# Design review: an antibody Fv against a lipoyl-binding domain

The target is a bacterial lipoyl-binding domain-containing protein.

Target sequence: MEKITVKIPQMGLTTEEVTLDEWLVSEGDSVSAGDVLANLQADKAIIELEAPIAGTVVELLVPADDEELLEIGAPVAILDC

Starting Fv, numbered sequentially along each chain: VH: QVQLVQSGAEVKKPGASVKVSCKASGYIFTNGAIHWVRQAPGQGLEWMGYIAIFYDITSYHQNFKDRVTMTRDTSISTAYMELSRLRSDDTAVYYCARFVKNLEGPEYKSIWGQGTTVTVSS VL: DIVMSQSPSSLSASVGDRVTITCKSSQSLLISKYNKNRLAWYQQKPGKSPKLLIYWASNRESGVPDRFSGSGSGTDFTLTISSLQPEDFATYYCQQFDSGHTFGQGTKLEIK

Here is the predicted structure of the unmutated complex.
């Protein structure tokens, strides 16, 4: 079994921080590649965080909080593939 | 607006390789995957695989696993599909596509490139 | 590998007819928690990229006429065109997006 850490993706040269506003999945859910896991906010844009590969959501590492800033590359979830 | 713009048509001889590019715009390129689908003349759609851009993780259909390589260059928001050891039955239109699925809402996004015709002939 | 079996391979019908195309997957596409099936339907006209018609098995994409509807769950799915129009001449594909993103072999619809 292989675990994949889902991270805040690189969003270009100027964006360094985002908020994770809403989780759209729960621990224990089965997901496939391209499923939206969460809504992120970067400046004025909403970004849909996508599962990179099929797997089971083992852990959500951070709570949804539209005031808590997360850095690019921050781990946010663990998938068991 | 989300767009995928592909490189132009190619003519190749059997045994050569072809590398098709797919330039993305209108969304965060590193968030998600680019899929490749081909269609031979008069035939159906054949899914070849995908690359998860941020993670550089690939998943190939078994029919192409030995001959396909999918890569990307995040600095220019471009994905690539390279098919080696070309045969005449590789003549097809090659599409890149993006699929985004929302489990909690009704939203589903299906964005396709315009297609790249690859002709393999002696 | 999920195999998508689509029928019929081709179909000829008149304007105003009701047309039914079926698609069967080798594995269930149902996500029980969300009551959603990982199944889409596409229309493709010659020389064009595929156009999404139906997603999640039964949801109509924006701008798709009401005459198109999708139904089914698990392994058996149906696309219905309730009153065929001249512009519906095309090839139709089902697509699973559970594991990989494989397509049915297509149904070519010709208008008499």
């Amino acid at each position: 079994m292989e675990k994949i850490t889902v991270k805040i993706p690189q969003m270009g040269l100027t964006t360094e921080e985002v908020t994770l506003d809403e989780w759209l999945v729960s621990e224990g859910d089965s997901v496939s590649a391209g499923d939206v896991l969460a809504n992120l906010q970067a400046d004025k844009a909403i970004i849909e965080l996508e599962a990179p590969i099929a797997g089971t959501v083992v852990e959500l590492l951070v709570p949804a909080d539209d005031e808590e800033l997360l850095e690019i590359g921050a781990p946010v979830a663990i998938l068991d593939c | 607006q989300v767009q995928l713009v592909q490189s132009g048509a190619e003519v190749k001889k059997p045994g050569a390789s072809v590398k098709v590019s797919c330039k993305a715009s209108g969304y965060i390129f590193t968030n998600g995957a680019i899929h490749w689908v081909r269609q031979a003349p008069g035939q159906g759609l054949e899914w070849m695989g995908y690359i998860a851009i941020f993670y550089d993780i690939t998943s190939y259909h078994q029919n192409f696993k030995d001959r396909v390589t999918m890569t990307r260059d995040t600095s220019i928001s471009t994905a690539y599909m390279e098919l080696s050891r070309l045969r005449s039955d590789d003549t097809a239109v090659y599409y890149c596509a993006r699929f985004v699925k929302n489990l909690e809402g009704p939203e589903y996004k299906s964005i396709w490139g315009q297609g790249t015709t690859v002709t393999v002939s002696s | 590998d999920i195999v998508m079996s689509q029928s019929p391979s081709s179909l000829s019908a008149s304007v105003g007819d009701r047309v039914t195309i079926t698609c069967k997957s080798s594995q269930s596409l149902l996500i029980s928690k969300y009551n959603k099936n990982r199944l889409a339907w596409y229309q493709q006209k010659p020389g064009k990229s595929p156009k999404l018609l139906i997603y999640w098995a039964s949801n109509r994409e924006s701008g798709v006429p009401d005459r198109f509807s999708g139904s089914g769950s698990g392994t058996d799915f149906t696309l219905t065109i309730s009153s065929l129009q001249p512009e519906d001449f095309a090839t139709y594909y089902c697509q699973q997006f559970d594991s990989g993103h494989t397509f049915g072999q297509g149904t070519k619809l010709e208008i008499k």

Every structure and binding outcome here is a computed prediction rather than a measurement.

## 1. Heavy-chain A52S

Heavy-chain A52, in CDR-H2, rests against target P52, and A52S adds a hydroxyl to it. Predicted binding is essentially unchanged, so the starting design remains the running best. The serine keeps the contact and adds a hydrogen bond to the backbone of target P52, which may only repay the cost of removing water from the hydroxyl.

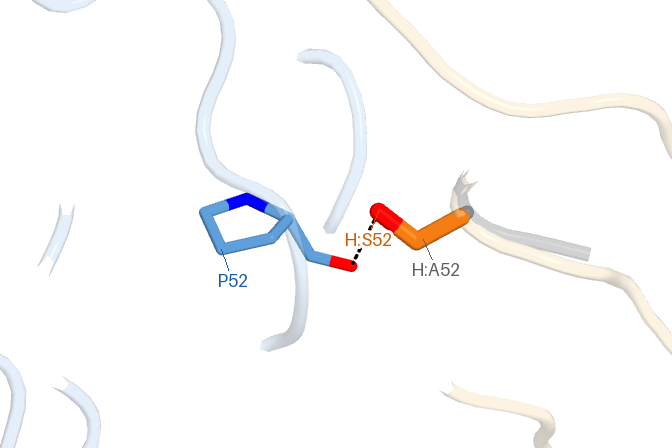
Heavy-chain A52S beside target P52, with the old side chain gray, the new one orange and the target's residues blue. Here and below, any dashes link polar atoms that lie close in one sampled model; the discussion ignores those that don't recur across predictions.

## 2. Heavy-chain A52V

Heavy-chain A52V puts a branched side chain where alanine meets target P52. The swap is predicted to diminish binding and is dropped. Valine still touches that proline, while a backbone hydrogen bond to target S32 passes from light-chain F97 to light-chain D98. The extra bulk may nudge the Fv into a poorer fit.

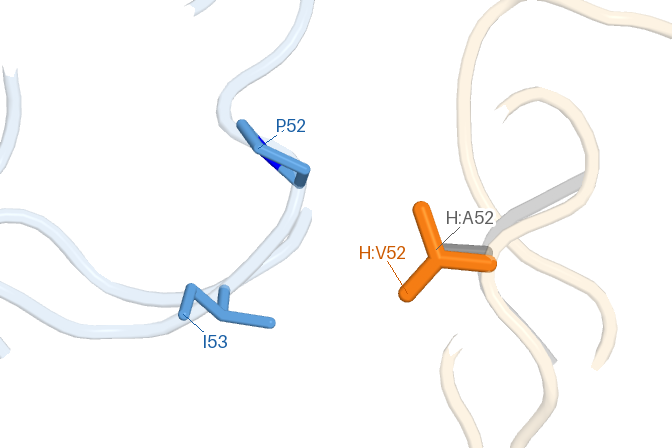
Heavy-chain A52V with target P52 and I53.

## 3. Heavy-chain F99R

Heavy-chain F99R replaces a CDR-H3 phenylalanine that only grazes target G34 and E50. It is predicted to diminish binding sharply, and the running best stands. The design cannot be placed reliably on the target, so its contacts are unknown. The ring may support the loop from within, a role that charged arginine would fill poorly.

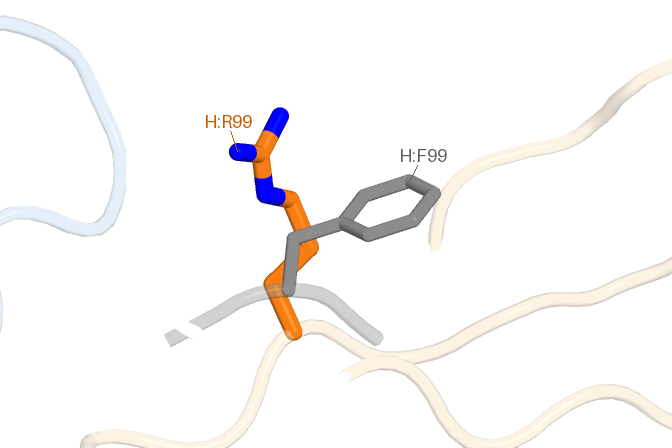
Heavy-chain F99R laid onto the earlier design's pose, with no target residue near enough to draw.

## 4. Heavy-chain A33L

In CDR-H1, heavy-chain A33L enlarges an alanine that just brushes target E50. This design is predicted to boost binding and becomes the running best. Leucine reaches target A33 and G34, probably filling space beside these small loop residues with nonpolar surface.

Other shifts may contribute. Heavy-chain K101 gains a salt bridge to target D35 but loses its backbone hydrogen bond with target G34. Target S32 now hydrogen-bonds to the backbone and side chain of light-chain D98, in place of light-chain R38 and F97.

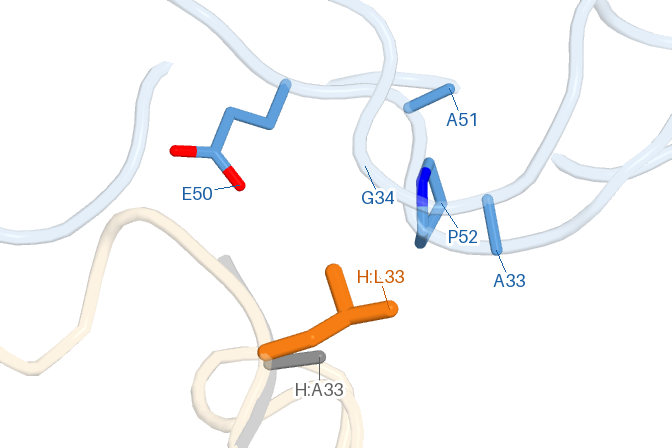
Heavy-chain A33L with target A33, G34, E50, A51 and P52.

## 5. Heavy-chain A52I

Heavy-chain A52I exchanges the methyl group against target P52 for a longer, branched side chain. The swap is predicted to diminish binding greatly and is discarded. No dependable bound arrangement emerges. Since isoleucine is larger than valine, crowding at a close-fitting site is a plausible cause.

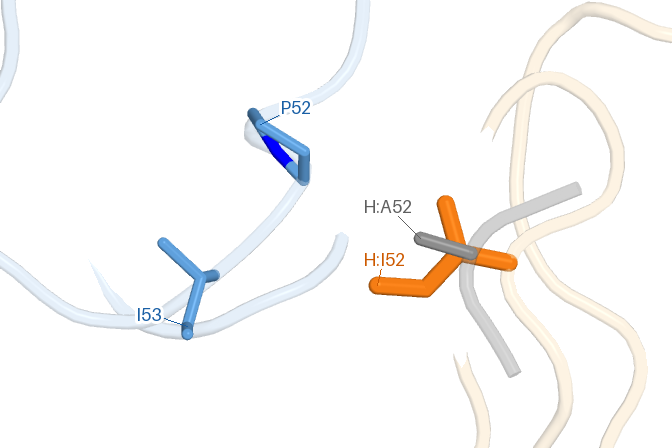
Heavy-chain A52I with target P52 and I53.

## 6. Light-chain D98P

Light-chain D98, in CDR-L3, hydrogen-bonds to target S32 through backbone and side chain. D98P is predicted to diminish binding, so aspartate stays. Proline makes only marginal contact with that serine, and although light-chain R38 regains its bond there, heavy-chain L33 and K101 lose their packing against target G34. Proline has neither a backbone NH nor a polar side chain, which likely explains the missing hydrogen bonds.

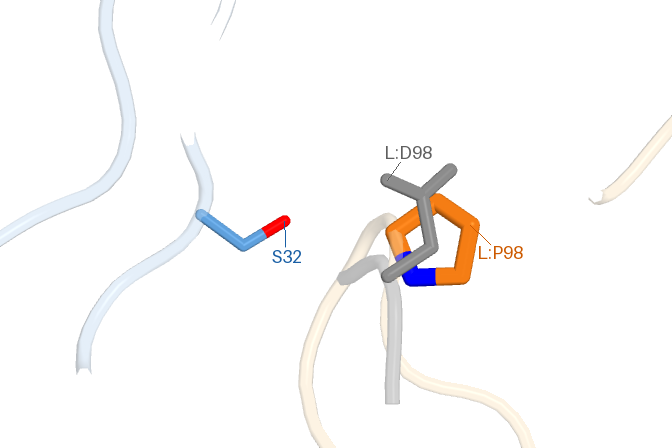
Light-chain D98P with target S32.

## 7. Heavy-chain F54Y

Heavy-chain F54Y adds a hydroxyl to the CDR-H2 ring lying against target K7 and P9. Predicted binding holds steady, and the running best keeps phenylalanine. Tyrosine covers the same residues without a new hydrogen bond, suggesting that the ring supplies the useful contact.

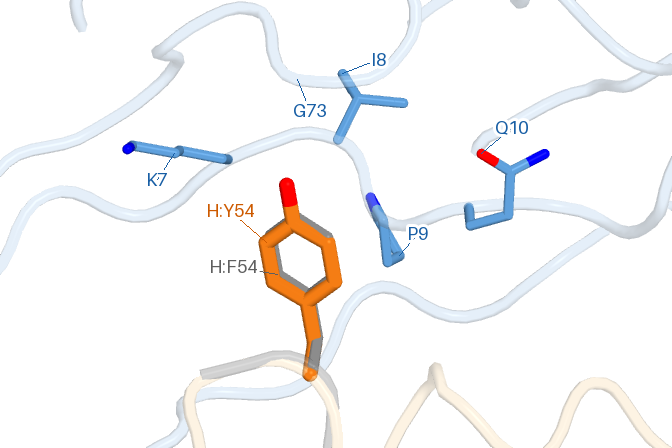
Heavy-chain F54Y with target K7, I8, P9, Q10 and G73.

## 8. Heavy-chain K101Q

Heavy-chain K101Q removes a charge from CDR-H3. The lysine lies against target G34 and D35, forms a salt bridge with the latter, and hydrogen-bonds to the target backbone at A33 and V36. The swap is predicted to boost binding and joins heavy-chain A33L in the running best.

Glutamine replaces the salt bridge with a hydrogen bond, keeps the other contacts and restores the backbone-to-backbone bond with target G34. A shorter, neutral amide may let the loops pair more neatly. Elsewhere, heavy-chain E107 no longer sits near the like charge of target E48, which could also help. The gain comes despite heavy-chain L33 leaving target G34 and light-chain D98 losing its side-chain bond to target S32.

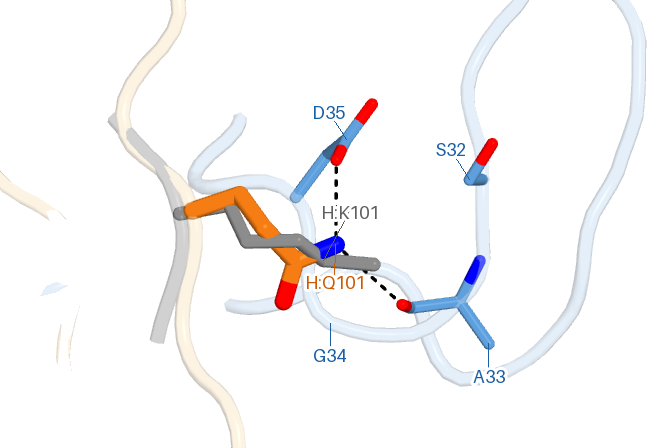
Heavy-chain K101Q with target S32, A33, G34 and D35.

## 9. Light-chain D98E

Light-chain D98E lengthens a residue that now holds target S32 through its backbone alone. There is little change in predicted binding, and the swap is not kept. Glutamate makes the same bond, consistent with the backbone mattering more here than side-chain length.

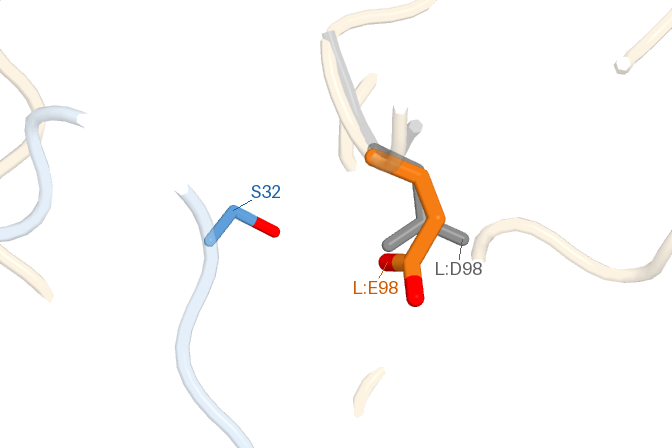
Light-chain D98E with target S32.

## 10. Heavy-chain E104A

Heavy-chain E104A trims a CDR-H3 glutamate that leans on target L24. The design is predicted to bind about as well as the running best, which stays in place. Alanine still reaches the leucine, so the carboxylate appears to add little.

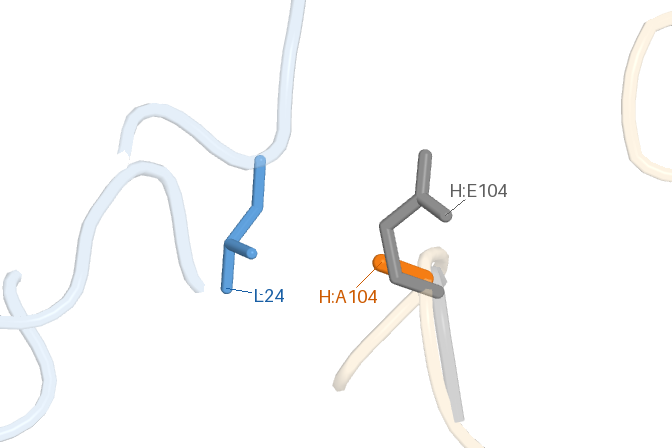
Heavy-chain E104A with target L24.

## 11. Heavy-chain Q101L

Heavy-chain Q101L substitutes a hydrocarbon side chain at the position that hydrogen-bonds along target A33, G34, D35 and V36. Leucine is predicted to diminish binding, and glutamine is retained. Packing against target G34 and D35 survives, as does the backbone bond with target V36, but the hydrogen bonds to target A33, G34 and D35 disappear. This site seems to need a side-chain donor, which both lysine and glutamine offer.

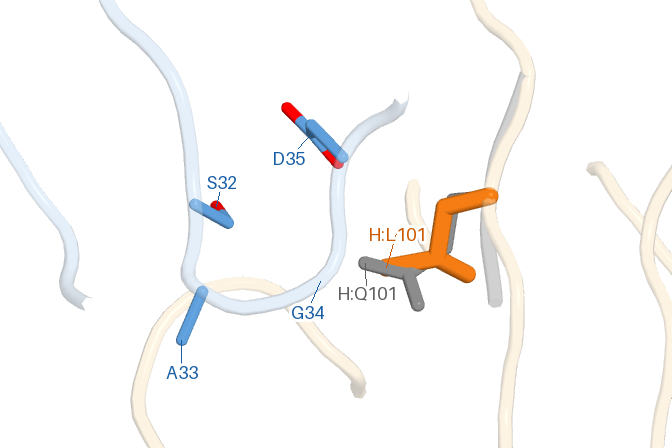
Heavy-chain Q101L with target S32, A33, G34 and D35.

## 12. Heavy-chain V100M

Heavy-chain V100, in CDR-H3, sits against target E50. V100M leaves predicted binding about level and is not carried forward. Methionine spreads across target V36, E48 and E50, but target E48 loses its salt bridge with heavy-chain K109 and again lies near heavy-chain E107. Broader packing and poorer charge pairing may cancel out.

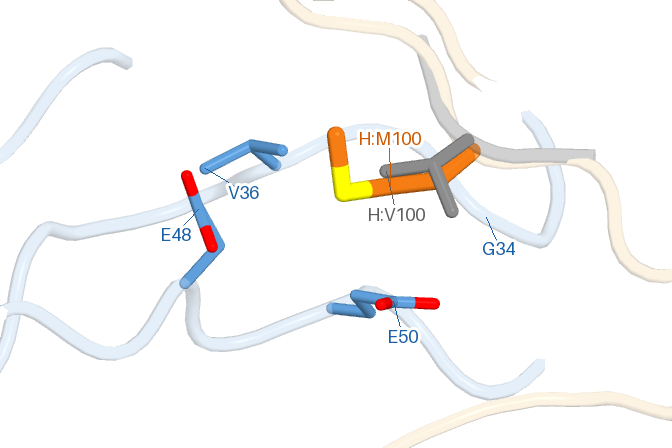
Heavy-chain V100M with target G34, V36, E48 and E50.

## 13. Light-chain K36L

Light-chain K36L changes a CDR-L1 lysine that has no consistent contact with the target. The swap is predicted to boost binding and enters the running best alongside heavy-chain A33L and K101Q.

Leucine makes no lasting target contact either. Heavy-chain L103 loses its packing against target D35, light-chain K33 loses its packing against target D29, and heavy-chain E104 approaches the like charge of target E22. These contacts do not explain the gain; an effect on the shape of CDR-L1 is one possibility.

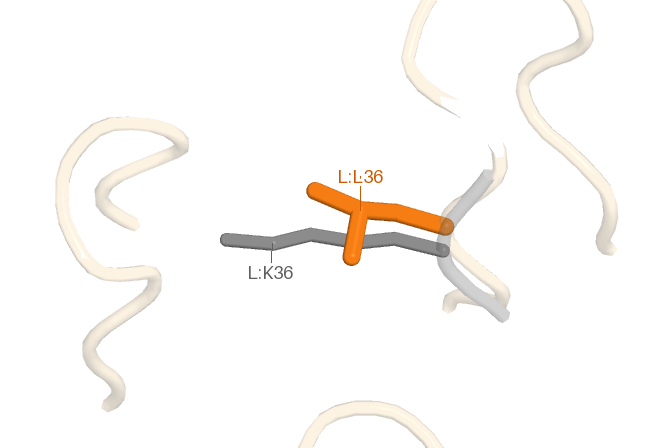
Light-chain K36L, with no target residue near enough to draw.

## 14. Light-chain K33Q

Light-chain K33Q neutralizes a CDR-L1 lysine that forms a salt bridge with target D29. Predicted binding hardly moves, and the running best keeps lysine. Glutamine hydrogen-bonds to the same aspartate, so a neutral donor appears sufficient.

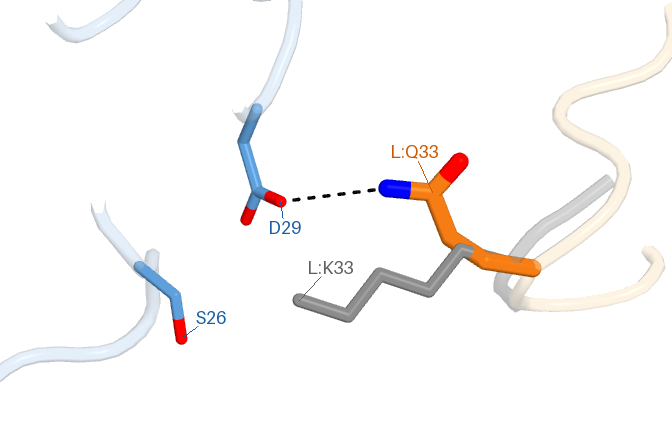
Light-chain K33Q with target S26 and D29.

## 15. Heavy-chain V100A

Heavy-chain V100A shrinks the valine resting on target E50. No appreciable change in binding is predicted, so valine stays. Alanine only skims target G34 and E50, and heavy-chain Q101 loses its packing against target D35. With methionine also tolerated, side-chain size seems to matter little over this range.

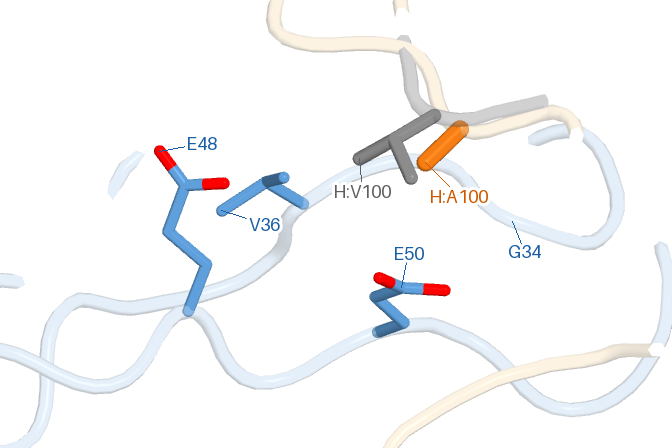
Heavy-chain V100A with target G34, V36, E48 and E50.

## 16. Heavy-chain A52W

Heavy-chain A52W places an indole ring where alanine touches target P52. This design is predicted to diminish binding severely and is set aside. Tryptophan contacts the proline, but heavy-chain Y55 loses its packing against target V6 and P52 and rests on target K7 instead. The large ring probably displaces its neighbor, in keeping with the crowding inferred for valine and isoleucine.

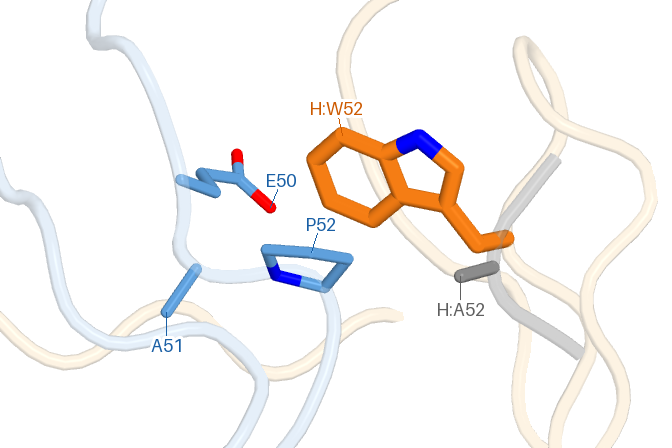
Heavy-chain A52W with target E50, A51 and P52.

## 17. Heavy-chain G32S

Heavy-chain G32S adds a side chain to a CDR-H1 glycine in faint contact with target E50. Predicted binding stays much the same, and the swap is left out. Serine's contact is similarly slight, so its hydroxyl apparently finds no useful partner on the target.

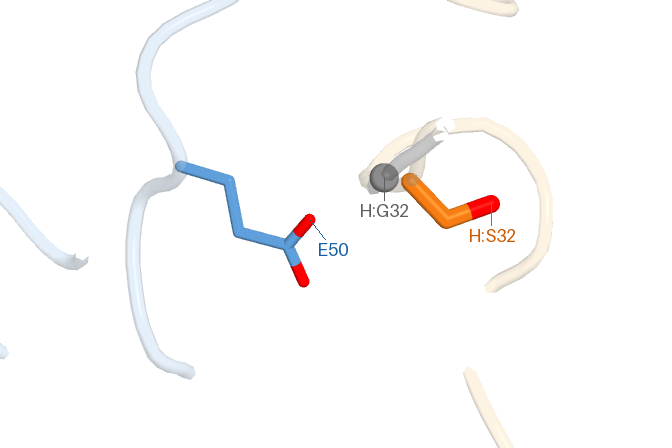
Heavy-chain G32S with target E50.

## The overall best design

The best design carries heavy-chain A33L, heavy-chain K101Q and light-chain K36L. Together they are predicted to boost binding greatly over the starting Fv, and the interface is modelled with confidence.

Final sequence: VH: QVQLVQSGAEVKKPGASVKVSCKASGYIFTNGLIHWVRQAPGQGLEWMGYIAIFYDITSYHQNFKDRVTMTRDTSISTAYMELSRLRSDDTAVYYCARFVQNLEGPEYKSIWGQGTTVTVSS VL: DIVMSQSPSSLSASVGDRVTITCKSSQSLLISKYNLNRLAWYQQKPGKSPKLLIYWASNRESGVPDRFSGSGSGTDFTLTISSLQPEDFATYYCQQFDSGHTFGQGTKLEIK

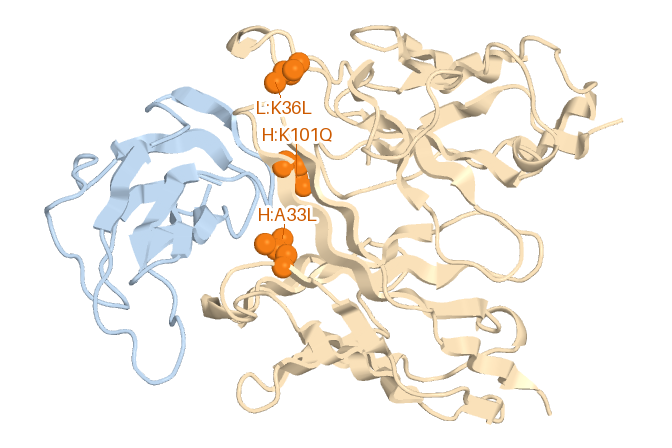
The whole final complex, with the target pale blue, the binder pale orange and the side chains that differ from the start as orange spheres.

## What this target wants from a binder

The predictions favor a close, hydrogen-bonded fit along target S32 to V36. That means leucine at heavy-chain 33 to cover target A33, glutamine at heavy-chain 101 to bond with the target's backbone and D35, and a backbone at light-chain 98 able to bond with target S32. Light-chain R38 also engages target S32 and D35. Leucine is preferred to lysine at light-chain 36, for reasons that remain unclear.

Around target P52, the predictions favor a small residue at heavy-chain 52, either alanine or serine. This appears to leave room for heavy-chain Y55 against target V6 and P52, while phenylalanine or tyrosine at heavy-chain 54 covers target K7 and P9. Heavy-chain I28 against target M11 and I47, and the salt bridges from heavy-chain R98 and K109 to target E50 and E48, appear in both the starting and final models, though no swap tests them. Heavy-chain 32, 100 and 104 and light-chain 33 tolerate the swaps tried without predicted benefit.

The predictions argue against branched or bulky residues at heavy-chain 52, leucine at heavy-chain 101, proline at light-chain 98 and arginine at heavy-chain 99. Heavy-chain F99R and light-chain K36L also show that a residue with little or no target contact can still shift predicted binding in either direction.